# Editing an antibody Fv against lin0497

The target is the UPF0291 protein lin0497 from Listeria innocua serovar 6a.

Target sequence, whose residues appear without a prefix: MKLLLKNINELAAKQKSEGLTAFEKERQAALRQEYLKKIRGTVQDNLHHVTIIDPLGDDVTPKKLKEIQAELRG

Starting Fv, with heavy (H:) and light (L:) chains each numbered sequentially: VH: QVQLVQSGAEVKKPGSSVKVSCKASGGTSRDYSISWVRQAPGQGLEYLGYIDPAFGITRYNQKFKGRVTITADKSTSTAYMELSSLRSEDTAVYYCARTDVGTPGSPEDFYWGQGTMVTVSS VL: DVVMTQSPLSLPVTLGQPASISCRSSQSLLDSNGNNQLYWFQQRPGQSPRRLIYKASNRFSGVPDRFSGSGSGTDFTLKISRVEAEDVGVYYCMQDIQTPLTFGQGTKLEIK

Here is the predicted structure of the unmutated complex.
């Protein structure tokens, strides 16, 4: 993640100051796509683990969230 | 200065495959891409595809989709192009070219190998 | 694909005279910074291509100043101010705005 973002940011800075060649545009597109895949995975993992417990110890996780979690597991 | 040295000439039969190597020596530690370009006898230059070894990105000219495979070995600074299902019209000199990523105030450099003659004859 | 069209395809020139080669692209080669992503290469007989010009008008190191490039957008020119015997060969333009990289057909420069 850190190295991926570093390379994305370097290409964006070069694009702003000098422009990109055809190969650099292809690299930029590929790296942005990989970054989106990692973010999408992180969001799914976080949704997978969310449980809402009230002060009495009851699971009050919203029904819609439980359905999404079942879909992500299954 | 970057030097690109390609493997030697090859004579192949129709239907076979050829794999040409391209080894870089000298130059800087800058990121780069290796592209492959061919030239049939008496004809112009035709782009085949490229590889970005640092990120494993390959792209091929759609005309050659399915017949061209481009790979690289970063540890030996060597790129490879394999062309399968050879036909007589694939007879050409095959060049590798290296494009280094430019820095502020410097151009993107473009270096050519010496070429590899591939002759396809029955 | 970006189509690159060169003219003339054959250019006989008398030694010491100027030469001019045209290259047109089917779409603009200007990037977002106003740079034209266009190369010129020289291929002497029996040799691999040699770099001449990048970004339409900038000479690579070691290229004689009798070579100059100009143009913008879709219309580009390579000029040789005084042709020498060593300039014989085929000249190619190439666009680097998008993949696949595409070349002009080449212009064969010959001495009359």
């Amino acid at each position: 993640m850190k190295l991926l973002l570093k390379n994305i940011n370097e290409l964006a800075a070069k694009q702003k100051s000098e422009g990109l060649t055809a190969f650099e545009k292809e690299r930029q597109a590929a790296l942005r796509q990989e970054y989106l895949k990692k973010i999408r995975g992180t969001v799914q993992d976080n949704l997978h683990h969310v449980t809402i417990i009230d002060p009495l110890g009851d699971d009050v996780t919203p029904k819609k969230l439980k359905e999404i979690q079942a879909e992500l597991r299954g | 200065q970057v030097q690109l040295v390609q493997s030697g000439a090859e004579v192949k039969k129709p239907g076979s495959s050829v794999k040409v190597s391209c080894k870089a020596s000298g130059g800087t530690s800058r990121d780069y891409s290796i592209s492959w370009v061919r030239q049939a006898p008496g004809q112009g230059l035709e782009y085949l595809g490229y590889i970005d070894p640092a990120f494993g990105i390959t792209r091929y000219n759609q005309k050659f989709k399915g017949r061209v495979t481009i790979t690289a070995d970063k540890s030996t600074s060597t790129a490879y192009m394999e062309l399968s299902s050879l036909r007589s019209e694939d007879t050409a000199v095959y060049y590798c070219a290296r494009t280094d990523v430019g820095t502020p105030g410097s151009p993107e450099d473009f270096y050519w190998g010496q070429g590899t003659m591939v002759t396809v004859s029955s | 694909d970006v189509v690159m069209t060169q003219s003339p395809l054959s250019l006989p020139v008398t030694l010491g005279q100027p030469a001019s080669i045209s290259c047109r692209s089917s779409q603009s080669l200007l990037d977002s910074n106003g740079n034209n992503q266009l190369y010129w290469f020289q291929q002497r007989p029996g040799q691999s291509p040699r770099r001449l010009i990048y970004k339409a008008s900038n000479r690579f190191s070691g290229v004689p100043d009798r070579f100059s490039g100009s143009g913008s957008g879709t219309d580009f020119t390579l000029k040789i101010s005084r042709v020498e015997a060593e300039d014989v060969g085929v000249y190619y333009c190439m666009q680097d705005i998008q993949t696949p990289l595409t070349f002009g057909q080449g212009t064969k420069l010959e001495i009359k």

All structures and binding outcomes here are computational predictions, and none comes from an experiment.

## CDR-H2 and its neighbouring loops

The first variant carries H:D52E. The starting design, which serves as the reference, has no reliable placement on the target, so the aspartate's partners are unknown. The variant ranks slightly lower. It cannot be placed reliably either, leaving no contacts to explain the difference.

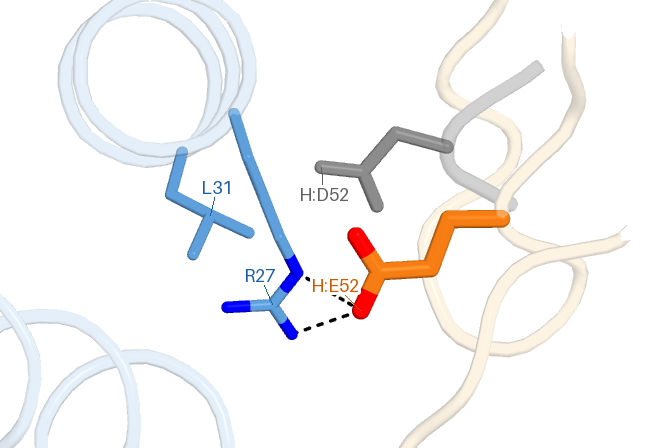
H:D52E near target R27 and L31, with the old binder laid onto the new pose, the old side chain in gray, the new in orange and target residues in blue. The close-ups each come from a single predicted structure, whose polar contacts are dashed; the text goes by what most predictions agree on, which may be fewer bonds.

Next comes H:S33V/L:Q37W/L:T99L, which replaces polar residues in CDR-H1, CDR-L1 and CDR-L3, again with no known partners. This variant outperforms the start by a wide margin in silico and becomes the reference. A defined pose emerges: H:V33 meets target F23, L:W37 lies along the loop at G19, L20 and T21, and L:L99 rests against A22, F23 and E26 in the following helix. Nonpolar side chains probably cover this patch better, though the gain cannot be assigned to one edit here.

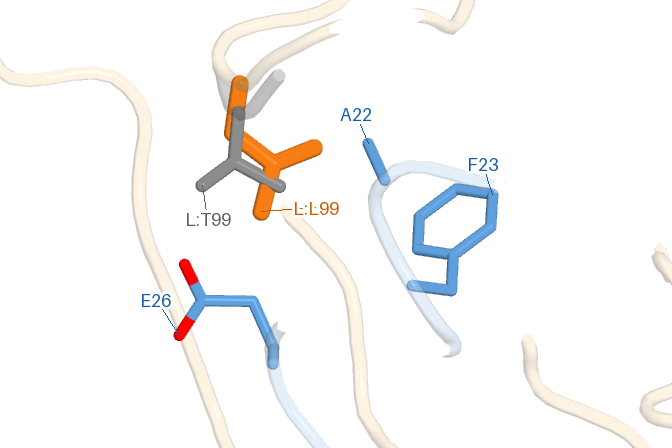
L:T99L beside target A22, F23 and E26.

## Along CDR-H3

H:T99L replaces a threonine that touches target F23. The ranking is essentially unchanged, and the edit is left behind. Leucine keeps F23 and reaches T21, while H:P104 picks up E10. Threonine may already cover enough of the ring.

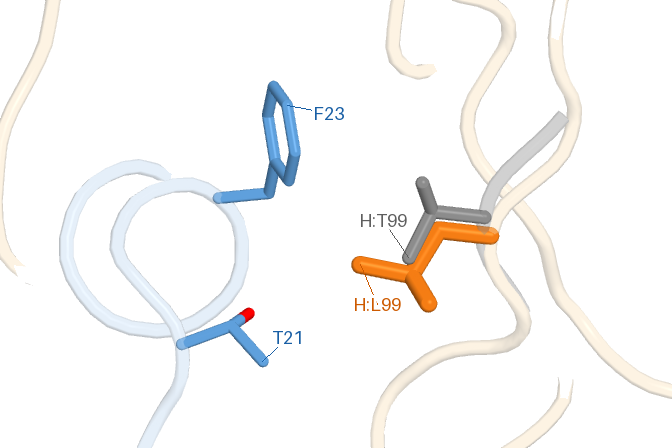
H:T99L with target T21 and F23.

In H:T58I/H:T103S/H:P107R, the old H:T103 grazes target K14, and the other two residues have no lasting partner. The variant ranks level with the reference, which stays. H:S103 brushes E10 and K14, while H:I58 and H:R107 remain unengaged. H:S106 gains a hydrogen bond to K14 and H:R59 loses its packing against E26, changes that may offset each other.

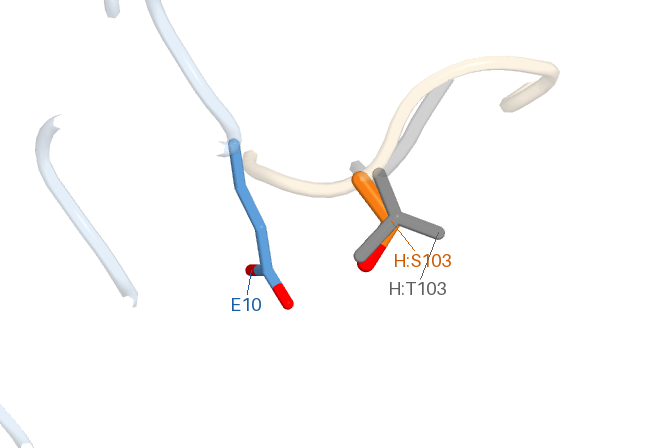
H:T103S, from the combined variant, near target E10.

H:T103S is then made alone, at the same glancing contact with K14. Predicted binding holds steady, and threonine is retained. Serine again skims E10 and K14, and H:R59 again loses its E26 packing. The threonine's methyl group appears to matter little.

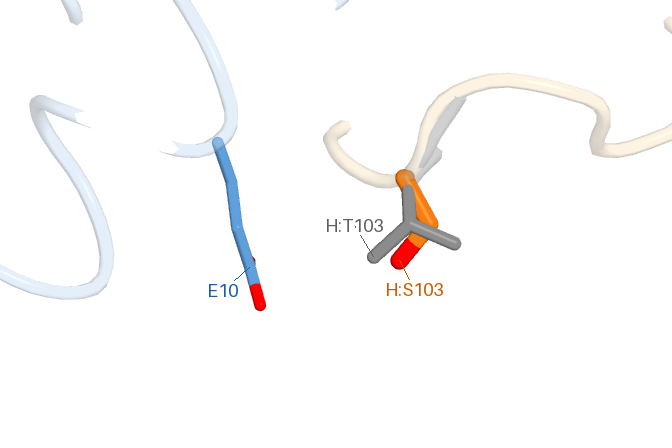
H:T103S as a single edit near target E10.

## The light-chain loops and their heavy-chain neighbours

L:W37V shrinks the side chain lying across target G19, L20 and T21. The two designs perform comparably in silico, so tryptophan stays. Valine touches only T21, and H:P104 gains contact with E10. A small nonpolar group seems able to stand in for the large ring.

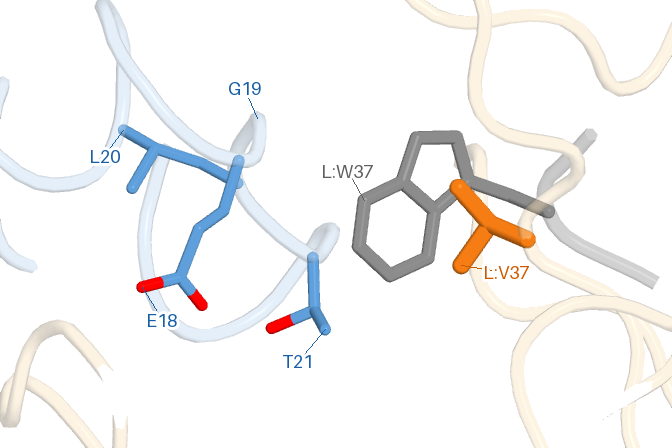
L:W37V against target E18, G19, L20 and T21.

H:D52W/H:P104A/L:D96M alters three loops. In the reference, H:D52 forms a salt bridge with target R27, H:P104 leans on K14, and L:D96 touches T21 and hydrogen-bonds to the A22 backbone. The variant is expected to be a weaker binder and is dropped. H:W52 contacts F23, E24 and R27, H:A104 still meets K14, and L:M96 touches T21 and F23 while keeping the backbone-to-backbone bond with A22. However, R27 loses its salt bridges to both H:D52 and H:D31. Added packing plausibly fails to repay that lost charge pairing, although the edits are not separated.

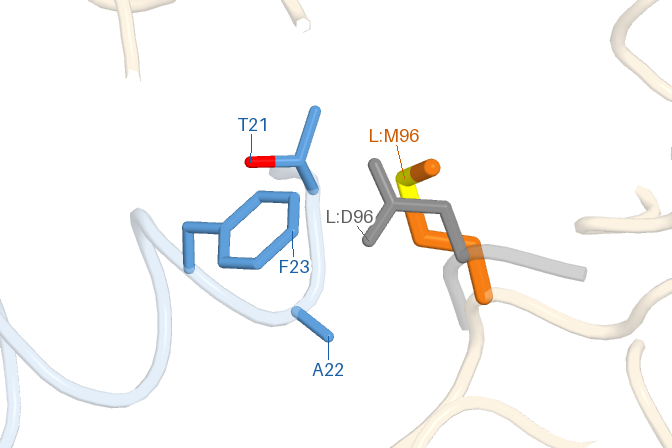
L:D96M beside target T21, A22 and F23.

L:N33Y replaces an asparagine that hydrogen-bonds to the target K16 backbone and touches E18. It ranks alongside the reference and is not kept. Tyrosine bonds to the Q15 backbone and spreads over Q15, K16, E18 and G19. Losses nearby may cancel this: L:W37 leaves G19, the L:D96 side chain releases A22, and L:I97 loses its backbone bond to K25.

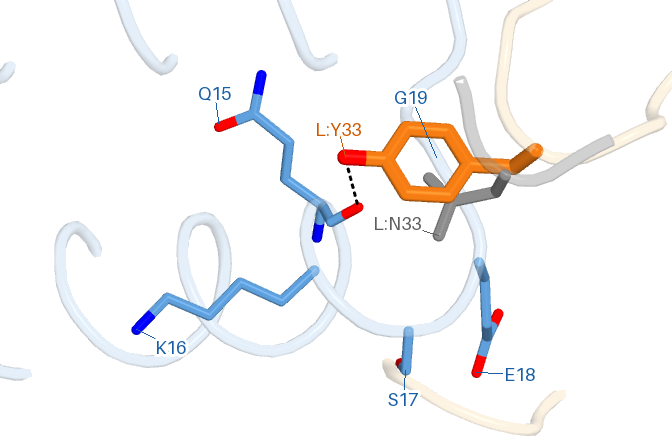
L:N33Y with target Q15, K16, S17, E18 and G19.

L:D96W puts a large ring in place of the aspartate that engages target T21 and A22. No clear change in binding is predicted, and the reference stands. Tryptophan lies against T21 and F23 without the A22 hydrogen bonds, and H:F55, H:R59 and H:V101 each lose some packing. The exchange looks roughly even.

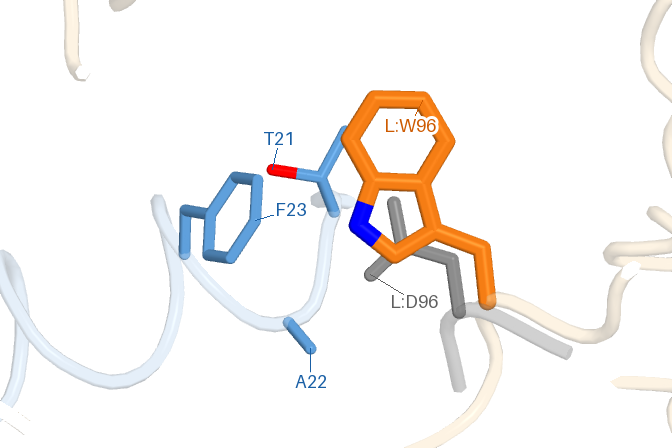
L:D96W as a single edit beside target T21, A22 and F23.

H:R59N/H:S106R/L:I97D redistributes charge. Beforehand, H:R59 forms a salt bridge with target E26, H:S106 just reaches E18, and the L:I97 backbone bonds to K25. The variant ranks about equally and is set aside. L:D97 adds a salt bridge to K25, but H:N59 scarcely reaches E26 and H:R106 finds no steady partner. One ion pair may simply replace another.

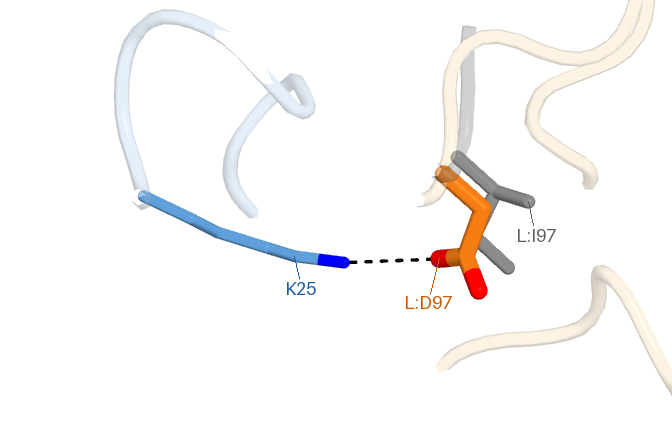
L:I97D with target K25.

H:D31V/L:D31Y/L:D96W replaces three aspartates: H:D31 pairs with target R27, L:D31 skims E18 and G19, and L:D96 engages T21 and A22. The variant underperforms severely in silico and is discarded. No dependable pose remains. Since L:D96W is tolerated alone, suspicion falls on the other edits or the combination, with the loss of an acidic partner for R27 one plausible cause.

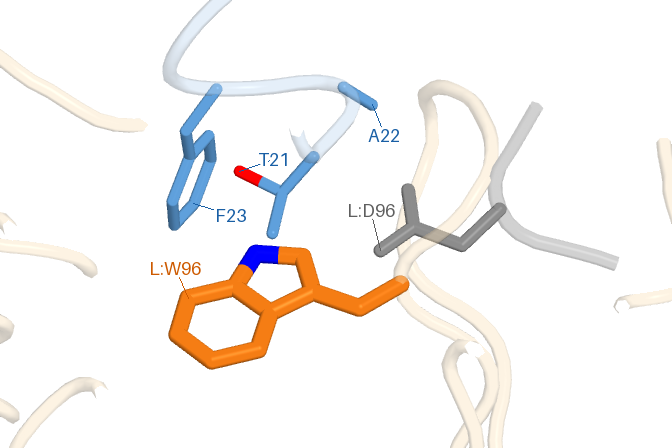
L:D96W, from the combined variant, with target T21, A22 and F23.

L:W37Q restores the starting glutamine where tryptophan covers target G19, L20 and T21. It ranks lower, and tryptophan remains. Glutamine touches only T21, and the heavy chain loses some packing at N7, F23 and E26, though L:K55 gains a salt bridge to E18. Valine also reaches only T21 without a penalty, so nonpolar character probably matters more here than reach.

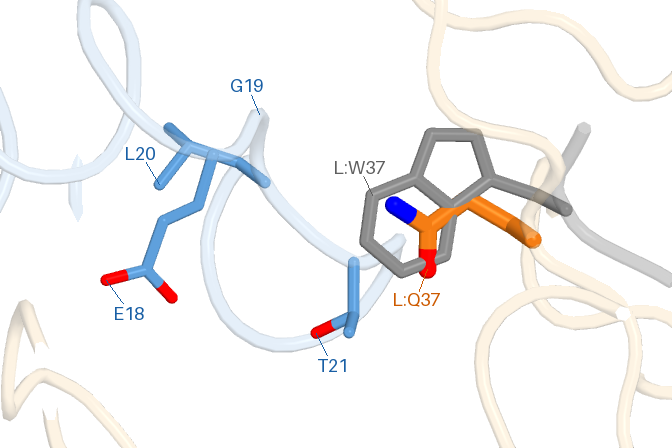
L:W37Q beside target E18, G19, L20 and T21.

## Around target F23 and out to the rim

H:V33Y enlarges a residue that sits against target F23. Weaker binding is predicted, so valine stays. Tyrosine reaches F23, E24 and R27, but packing is lost between H:D31 and R27, H:V101 and E24, and H:P104 and K14. The ring likely makes its contacts by displacing its neighbours.

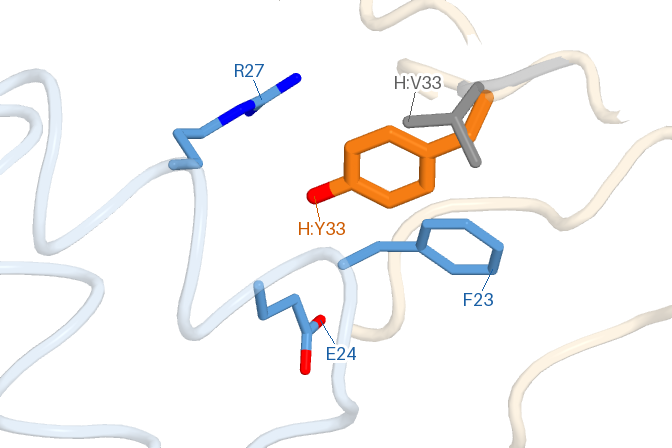
H:V33Y among target F23, E24 and R27.

L:D96F returns to the aspartate that touches target T21 and hydrogen-bonds to A22. The variant slightly outperforms the reference in silico and takes its place. Phenylalanine fits against T21, A22 and F23, giving up the A22 hydrogen bonds. Elsewhere, L:N33 gains a bond to the Q15 backbone, while the packing of H:R59 on E26 and L:W37 on G19 lapses, as does the L:I97 bond to K25. This ring may suit the space a little better than tryptophan does.

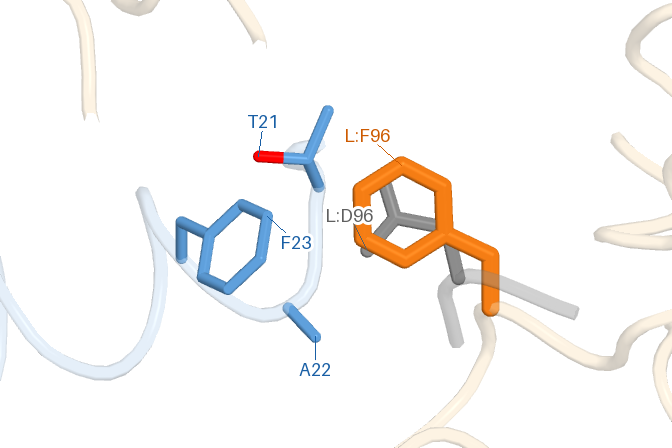
L:D96F with target T21, A22 and F23.

H:P107R, now alone, changes a CDR-H3 proline with no persistent target contact. It ranks slightly higher and is carried into the reference. Arginine has no steady partner either, although H:R59 regains its packing against E26. Direct contacts do not explain the gain, and the earlier combination containing this edit shows none.

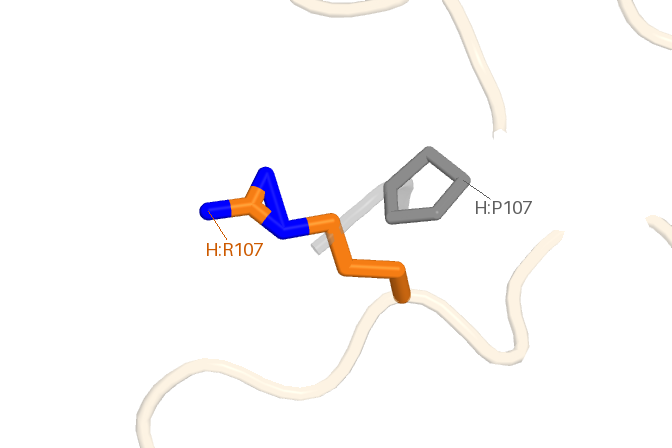
H:P107R, with no target residue near enough to draw.

H:Y50I/H:F55T/H:V101W removes two rings and adds another. In the reference, H:Y50 touches target F23 and E26, H:F55 lies against N7, R27 and L31, and H:V101 meets E24 and R27. The variant is expected to be a much weaker binder and is rejected. Its placement becomes uncertain. Lost aromatic packing, crowding by tryptophan or both could be responsible.

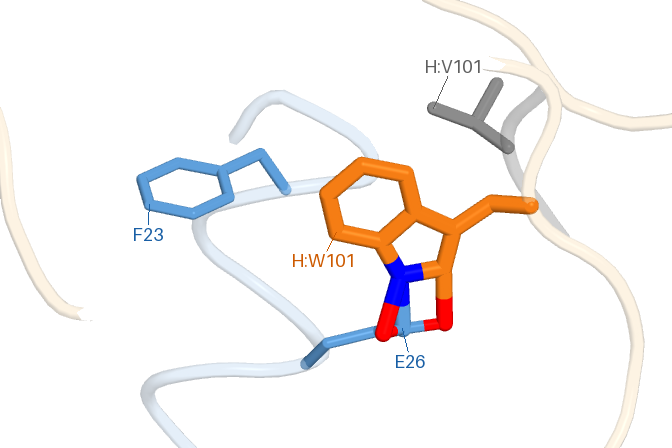
H:V101W with target F23 and E26, the old binder laid onto the new pose.

L:W37Q is made again in the current reference, where tryptophan contacts target L20 and T21. The variant underperforms in silico and is not adopted. Glutamine only brushes those residues, and H:R59 loses its E26 packing, although H:S35 and H:Y47 now reach F23. This again suggests a preference for a nonpolar side chain against the target loop.

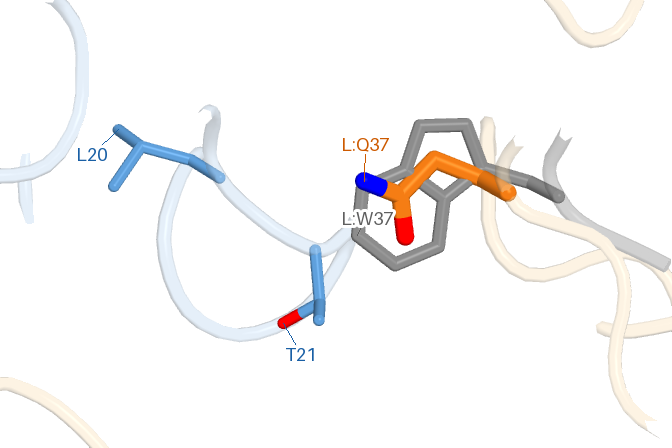
L:W37Q next to target L20 and T21.

L:F96A removes the ring that rests on target T21, A22 and F23. The ranking hardly moves, and phenylalanine is retained. Alanine makes only faint contact with A22, but L:L101 now settles against F23 and may compensate. A ring therefore seems optional here, and the earlier small gain may owe something to removing the aspartate.

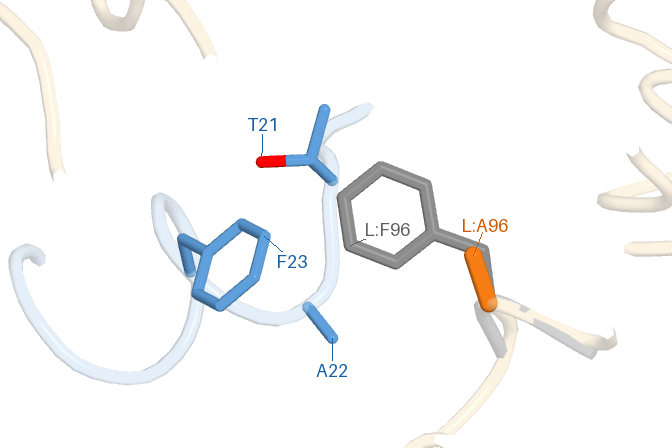
L:F96A near target T21, A22 and F23.

In H:F55E/H:P104Y/L:L101V, the old H:F55 contacts target N7, R27 and L31, H:P104 grazes K14 and E18, and L:L101 lightly touches F23. The variant ranks far lower, leaving the reference unchanged. It has no trustworthy pose to inspect. Putting a charge where a ring lay against L31 could be costly. Both variants that replace H:F55 fall sharply, but neither isolates that position.

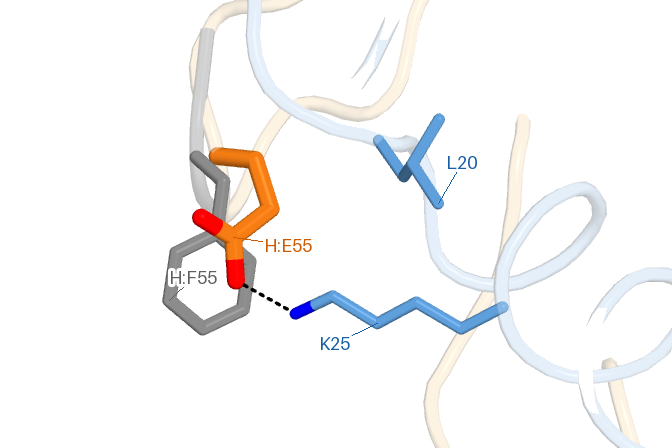
H:F55E with target L20 and K25, the old binder laid onto the new pose.

## The whole interface

The best design overall carries H:S33V/H:P107R/L:Q37W/L:D96F/L:T99L. It ranks far higher than the start, and its interface is predicted with moderate confidence.

Final sequence: VH: QVQLVQSGAEVKKPGSSVKVSCKASGGTSRDYVISWVRQAPGQGLEYLGYIDPAFGITRYNQKFKGRVTITADKSTSTAYMELSSLRSEDTAVYYCARTDVGTPGSREDFYWGQGTMVTVSS VL: DVVMTQSPLSLPVTLGQPASISCRSSQSLLDSNGNNWLYWFQQRPGQSPRRLIYKASNRFSGVPDRFSGSGSGTDFTLKISRVEAEDVGVYYCMQFIQLPLTFGQGTKLEIK

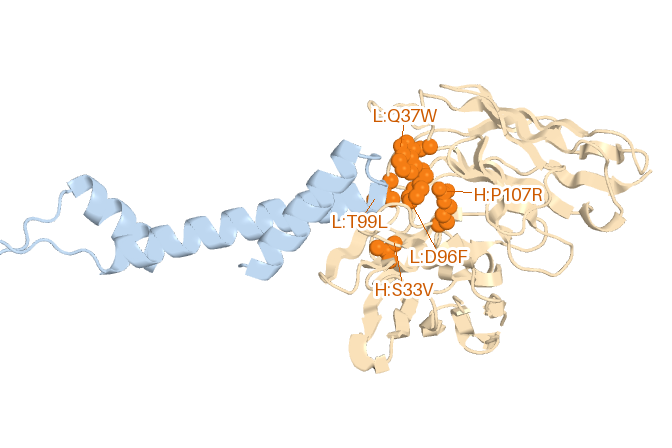
The final complex, with the target in pale blue, the binder in pale orange and side chains that differ from the start as orange spheres.

The predictions favor a nonpolar surface over target L20 through F23. H:V33, H:Y50, H:T99, L:F96 and L:L99 surround F23, while L:W37 covers L20 and T21. Single edits support compact valine over tyrosine at H:33, and tryptophan or valine over glutamine at L:37. Position L:96 is more permissive, with phenylalanine slightly ahead of aspartate and alanine about level with phenylalanine.

Around that patch, the favored design pairs acidic H:D31 and H:D52 with target R27, pairs H:R59 with E26, and lays aromatic H:F55 against N7, R27 and L31. Hydrogen bonds from the CDR-H3 backbone reach K14, E18 and E24, while L:N33 and L:N35 bond to the target backbone at Q15 and E18.

The predictions argue against a bulky ring at H:33 and a polar amide at L:37. On the less certain evidence of combined edits, they also argue against removing the acids beside R27 or the rings of CDR-H2. Extra contacts alone are a poor guide on this target, because a larger side chain often gains them while its neighbours lose theirs.